Binder mutations against a cnidarian restricted protein

The target is a cnidarian restricted protein from Clytia hemisphaerica.

Target sequence: KSVELMTNTGVKVMTTTMAQAKVCKSAGQAVTYLMKRMYTLQRLANSTLSETSELGYEQLPEDETLAIQGFAICTLRNADGNLLTNAYLNHLMHSVCGQARFYLLNNKKWKVKLEEGRMR

Starting minibinder sequence: MLSREEMKILLPIAEKEYGIVVKELQKIVDANEDDEDAPENKSDATFELFYISGQLYDLILILQRRLQ

Modelled complex:
Amino acid sequence: KSVELMTNTGVKVMTTTMAQAKVCKSAGQAVTYLMKRMYTLQRLANSTLSETSELGYEQLPEDETLAIQGFAICTLRNADGNLLTNAYLNHLMHSVCGQARFYLLNNKKWKVKLEEGRMR
Amino acid sequence: MLSREEMKILLPIAEKEYGIVVKELQKIVDANEDDEDAPENKSDATFELFYISGQLYDLILILQRRLQ
């Protein structure tokens, strides 16, 4: 079953995905988890948040990245209790793309939780 | 805009820095291989290393392409 990740965005995730994102201990964990559930390793490794790329990376759909950021701002907090910013979340999402490139390039196992505590 | 000579100087520097960052990331990832929330969620420093690694990787590819 699916729910909107952020109200009035049309961006939907499975209810189990949202529930797991809500129990993450940090924004980094939640953003990483959401992106790993919404996109494949290969998709992330070939993606950027920037509108243009000399290397031909595809921009992640802006409605989806904004929905992730909106979810995080409304639901999550920094480890130090400060409110999250779109700029910081954008930086985290770029880092996830870098992580995907690293894992693909180095043949590391890309793990994604499917249920509470289980890995695929 | 970088000249061709500047790019020839920058490429080996970027490759060296990338190697250092990749070595550190490999240690972190391998040390946490059994942890389901492994390196992507352990510290801001780890997130920064992944960000830097992605930027260096892209820079190296861009320089290699331009120097062909």

All structures and binding effects described here are computed, and only experiments could confirm them.

The first design carries Gln26Ser, which is predicted to improve binding. In the binder's first helix, Gln26 lies against target Phe102 and hydrogen bonds to target Asn106. Serine gives up that bond and only grazes target Phe102 and Lys108. The contacts do not explain the gain, though a small side chain may be easier to accommodate beside the aromatic ring. This becomes the working design.

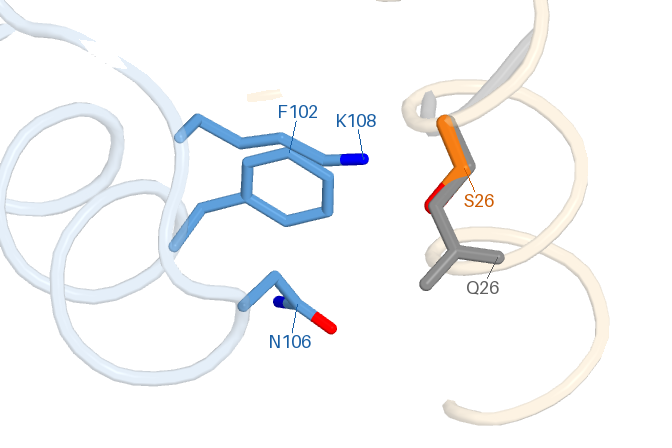
Gln26Ser beside target Phe102, Asn106 and Lys108, with the old side chain in gray, the new one in orange and target residues in blue. In every panel, a dashed line is a polar contact in that particular model; the text follows the consensus of the predictions, so the two can differ.

Glu48Arg, in the second helix, leaves predicted binding about the same. The glutamate touches and hydrogen bonds to target His91, whereas arginine finds no lasting partner. Binder Asn32 meanwhile gains a backbone hydrogen bond to target Lys111. Either the His91 bond is worth little or the new contact offsets its loss. The working design keeps Glu48.

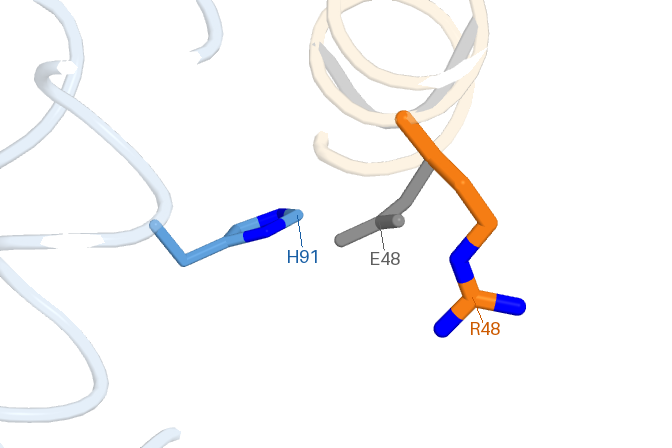
Glu48Arg with target His91.

The predicted effect of Phe47Met/Tyr57Arg is positive. Both positions are in the second helix. Phe47 rests against target Gly28 and Leu92, while the flexible methionine settles against target Ser95, keeping the backbone hydrogen bond to it. Arg57 touches target Leu105, as the tyrosine does. In the binder's loop, Glu36 reaches target Lys111, Lys42 approaches the like-charged target Lys36, and Glu40 and Asn41 let go of target Gln99 and Gln29, respectively. This design alone cannot divide the credit, and both mutations are carried forward.

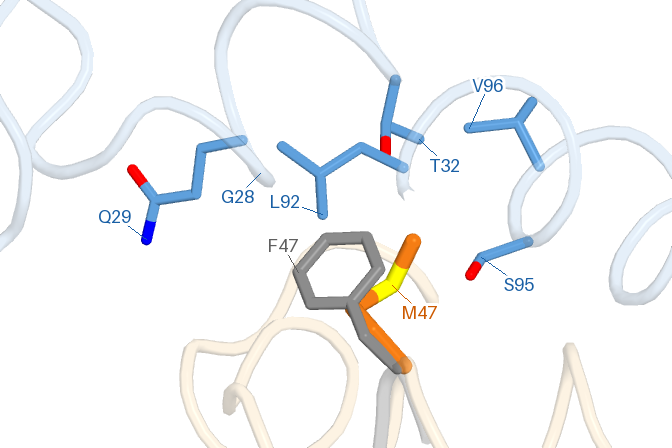
Phe47Met among target Gly28, Gln29, Thr32, Leu92, Ser95 and Val96.

Leu25Val/Val29Phe, in the first helix, is predicted to impair binding severely. Position 25 still meets target Phe102, and Phe29 adds that residue to the valine's contacts with target Tyr103 and Lys108. Binder Glu36 loses target Lys111. The bulky ring may crowd this aromatic patch, or the shorter, branched Val25 may support the helix and its packing less well. Neither mutation is kept.

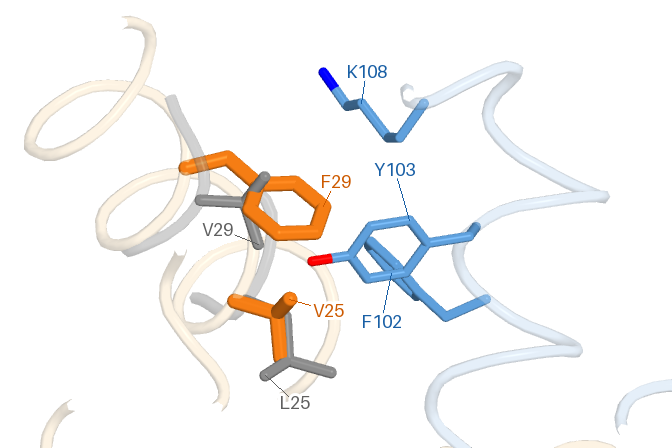
Leu25Val/Val29Phe against target Phe102, Tyr103 and Lys108.

With Glu48Gln, predicted binding is essentially unchanged. The neutral amide preserves the hydrogen bond to target His91, which suggests that this position does not need a negative charge. Binder Glu36 again parts from target Lys111, and binder Lys42 moves away from target Lys36. The working design stays as it is.

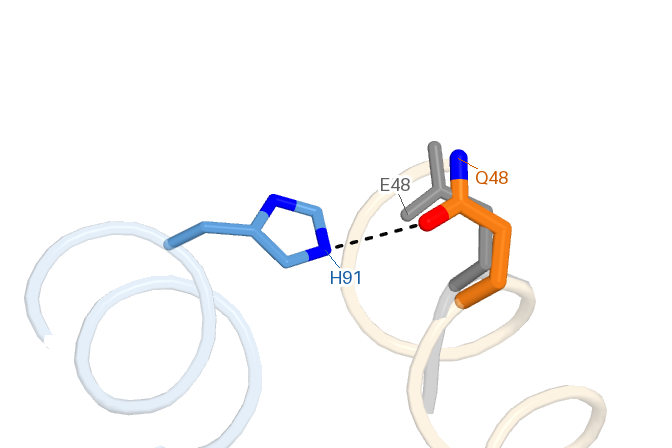
Glu48Gln next to target His91.

Tyr18Ala/Asp34Asn has a roughly neutral predicted effect. Tyr18 in the first helix only brushes target Leu105, Asp34 in the loop only brushes target Lys111, and neither replacement holds a contact. Binder Asn32 and Asp35 gain backbone hydrogen bonds to target Lys111, and binder Asn41 bonds to target Thr32, without any net benefit. Both mutated positions appear peripheral, and the pair is set aside.

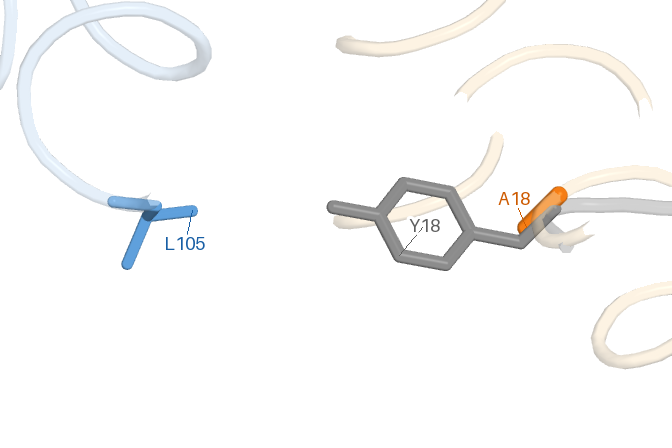
Tyr18Ala with target Leu105.

For Asp30Ser/Ile62Tyr, the predicted effect is negative. Serine removes the first helix's salt bridge to target Lys108. In the second helix, Ile62 sits against target Glu54 and Leu55, but tyrosine retains only Glu54. Binder Arg66 also loses its salt bridge to target Glu54, and binder Val22 leaves target Phe102. Lost charge pairing and poorer hydrophobic fit are both plausible causes, so neither mutation can be singled out. Both are dropped.

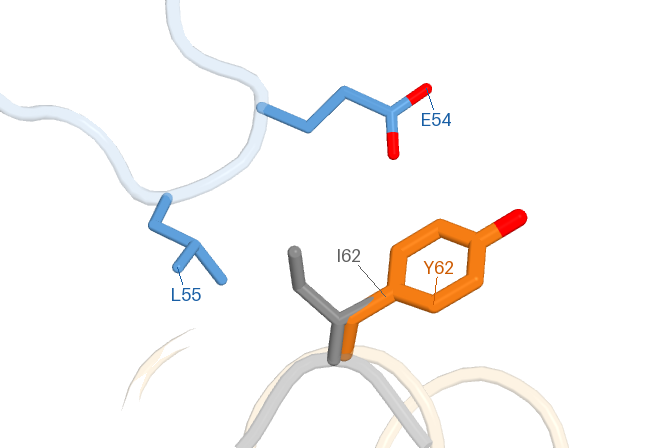
Ile62Tyr beside target Glu54 and Leu55.

Glu48Asn makes little difference to predicted binding. The shorter amide still hydrogen bonds to target His91. Elsewhere, binder Glu40 and Asn41 bond to target Gln99 and binder Asp44 to target Tyr88, while binder Glu36 loses target Lys111. Glutamate, arginine, glutamine and asparagine all fare alike, so position 48 seems tolerant of polar residues of varied length and charge. Glu48 remains.

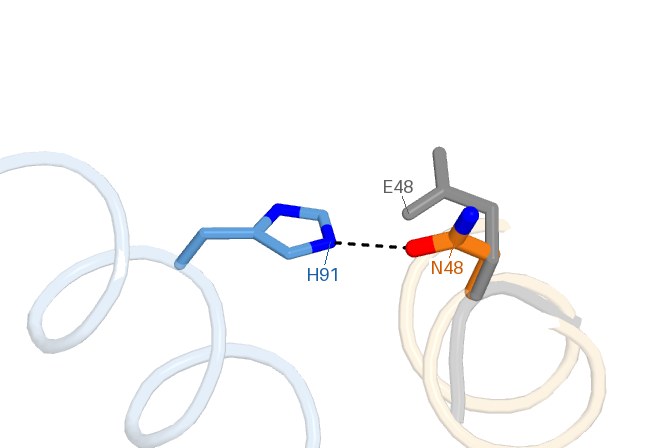
Glu48Asn next to target His91.

Phe50Ala is predicted to impair binding. From the second helix, the phenylalanine spans target Gln99, Phe102 and Tyr103, while alanine reaches only Gln99. Binder Val29 picks up contact with target Phe102, but this apparently cannot replace a large ring buried against the target's aromatic side chains. The working design retains Phe50.

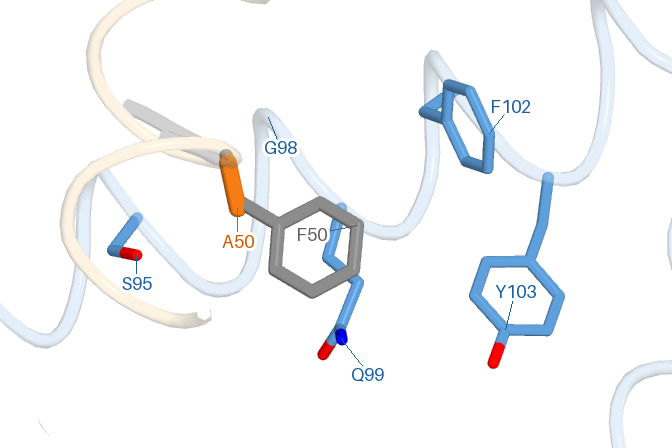
Phe50Ala facing target Ser95, Gly98, Gln99, Phe102 and Tyr103.

Asp37Asn, in the loop, is predicted to improve binding. The aspartate's salt bridge with target Lys36 gives way to a hydrogen bond from asparagine to target Lys113. Binder Pro39 now lies against target Tyr103 and makes a backbone hydrogen bond to target Gln99, and binder Glu40 meets target Tyr33. Binder Lys42 also leaves the like charge of target Lys36, although binder Met47 loses its backbone bond to target Ser95. The benefit probably comes from a better seating of the whole loop. Asn37 joins the working design.

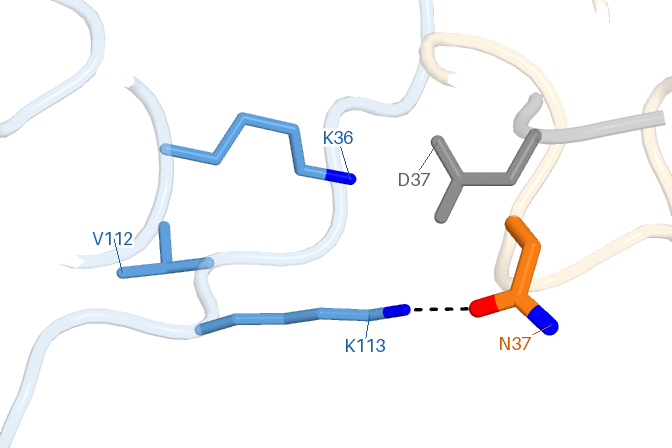
Asp37Asn near target Lys36, Val112 and Lys113.

Tyr51Asn/Asp58Trp has a strongly negative predicted effect. In the working design's second helix, Tyr51 covers target His91, His94 and Ser95, and Asp58 fits against target Leu55 and Tyr57, hydrogen bonding to the latter. The variant cannot be placed reliably on the target, so its contacts are unknown. Removing a ring from one site or forcing one into the other could each be responsible. The pair is discarded.

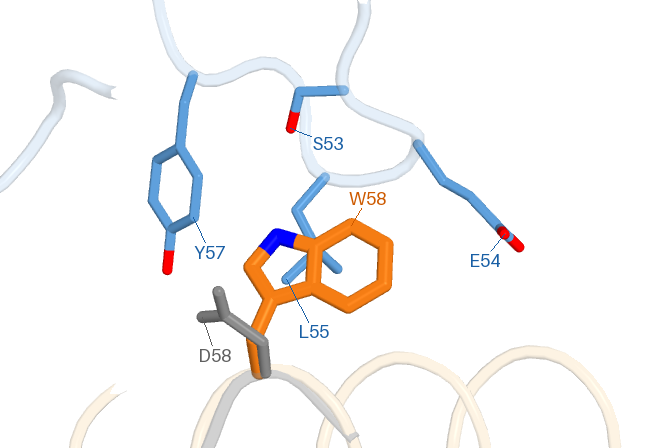
Asp58Trp, overlaid on the working design's pose, with target Ser53, Glu54, Leu55 and Tyr57.

Gln55Arg, also in the second helix, is predicted to impair binding. Neither side chain has a persistent contact with the target. The losses appear elsewhere, as binder Pro39 gives up its backbone bond to target Gln99 and binder Met47 no longer touches that residue. The effect seems indirect, with no evident mechanism, and Gln55 stays.

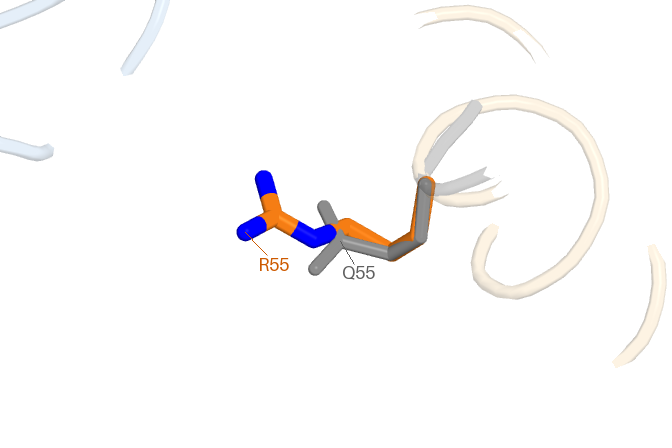
Gln55Arg, with no target residue near enough to show.

Lys27Arg leaves predicted binding about where it is. This first-helix position does not engage the target with either residue, and the exchange preserves a long, positively charged side chain, so there is little reason for the interface to respond. The working design keeps Lys27.

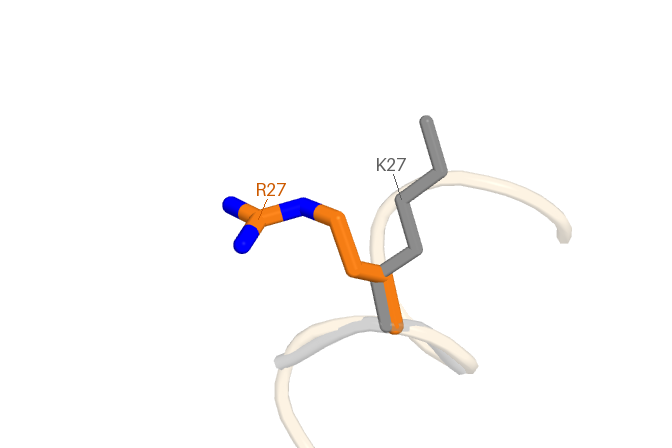
Lys27Arg, with no target residue within drawing range.

The predicted effect of Glu15Lys is negative. Neither residue at this first-helix position holds on to the target, yet the loop's contacts change. Binder Pro39 loses target Gln99 and Tyr103, and binder Glu40 loses target Tyr33, while binder Met47 regains its backbone bond to target Ser95. Added positive charge may be unwelcome near a lysine-rich target surface, but no direct contact shows this. The mutation is not adopted.

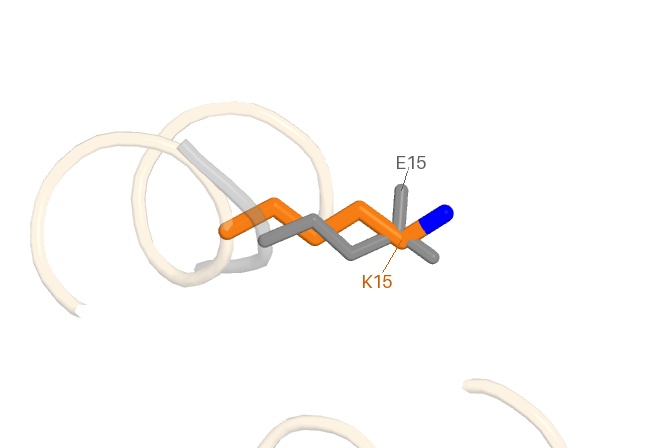
Glu15Lys, with no target residue close enough to appear.

Leu25Gln/Tyr51Ser is predicted to impair binding by a large margin. Gln25 still touches target Phe102 but offers it a polar amide in place of leucine's hydrocarbon. Ser51 only skims target His91 and Ser95 and misses His94. The binder shifts, with its Pro39 releasing target Gln99 and Tyr103 and its Glu40 moving onto them from target Tyr33. Every design that alters Leu25 or Tyr51 fares much worse, which suggests that they matter, although neither is changed alone. Both are retained.

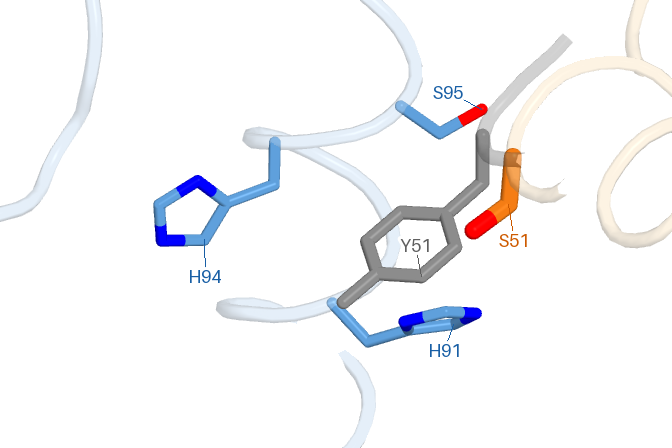
Tyr51Ser opposite target His91, His94 and Ser95.

Asp58Leu has a negative predicted effect. Leucine stays against target Leu55 and Tyr57 but cannot form the aspartate's hydrogen bond to that tyrosine. Binder Ile62 also loses target Glu54 and binder Pro39 loses target Tyr103, though binder Met47 recovers its backbone bond to target Ser95. The site seems to need a polar partner as well as a good fit, and Asp58 is kept.

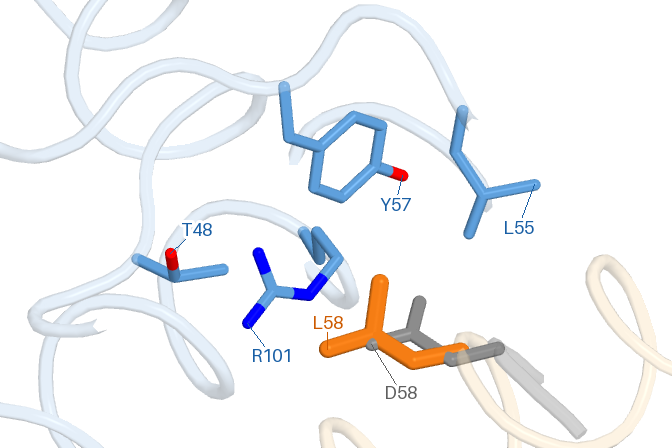
Asp58Leu among target Thr48, Leu55, Tyr57 and Arg101.

Met47Phe, which restores the starting residue, is predicted to impair binding. Methionine now lies along target Ser95, Val96 and Gln99. Phenylalanine returns to target Gly28 and Leu92, with a backbone bond to Ser95, and binder Pro39 loses its bond to target Gln99. Methionine's flexible chain appears to suit this surface better. That supports a role for it in the earlier Phe47Met/Tyr57Arg gain, while the contribution of binder Arg57 remains unknown. Met47 stays.

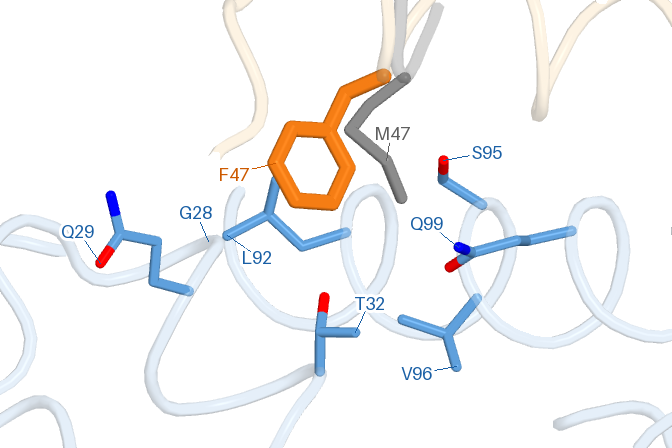
Met47Phe with target Gly28, Gln29, Thr32, Leu92, Ser95, Val96 and Gln99.

For the loop mutation Glu40Trp, the predicted effect is negative. Glutamate nestles against target Thr32, Tyr33 and Lys36 and forms salt bridges with target Lys36 and Lys113. Tryptophan keeps Thr32 and Tyr33 but loses the lysines, and binder Pro39 comes away from target Tyr103. A larger nonpolar surface apparently does not compensate for the lost charge pairing, so Glu40 is retained.

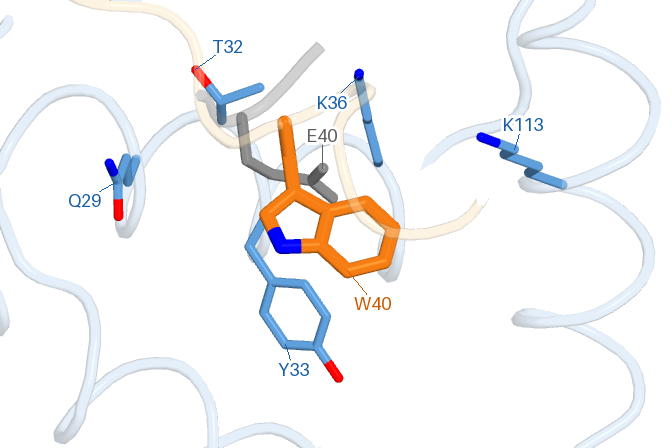
Glu40Trp beside target Gln29, Thr32, Tyr33, Lys36 and Lys113.

The best design overall is Gln26Ser/Asp37Asn/Phe47Met/Tyr57Arg. These mutations together are predicted to improve binding greatly over the start, and the interface is modelled with confidence.

Final sequence: MLSREEMKILLPIAEKEYGIVVKELSKIVDANEDDENAPENKSDATMELFYISGQLRDLILILQRRLQ

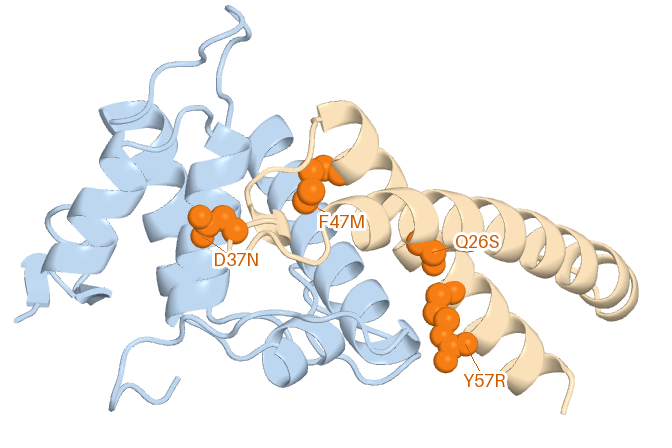
The final complex, with the target in pale blue, the binder in pale orange and side chains that differ from the start as orange spheres.

The predictions favor a binder that covers target Phe102 and Tyr103 with nonpolar side chains, here Val22, Leu25, Val29 and Phe50, with a small serine alongside at 26. Phe50 has the most direct support among the nonpolar group. Along the same target helix, they favor methionine at binder position 47 and, on evidence from paired mutations only, tyrosine at 51 against target His91 and His94.

Around this core, the predictions favor well-matched polar groups. In the binder's loop, these are a neutral amide at 37 and a glutamate at 40 facing target Lys36 and Lys113, with Pro39 seated against target Gln99 and Tyr103. Binder Asp58 supplies a hydrogen bond to target Tyr57. Binder Asp30, paired with target Lys108, and binder Ile62, against target Glu54 and Leu55, are also worth keeping, though they are only tested together. Binder positions 18, 27, 34 and 48 tolerate the substitutions tried. The changes to avoid are trimming the binder's interface aromatics at 50 and 51, making Glu40 or Asp58 hydrophobic, shrinking Leu25 while enlarging Val29, and adding positive charge at 15 or 55, even though those two positions make no lasting contact with the target.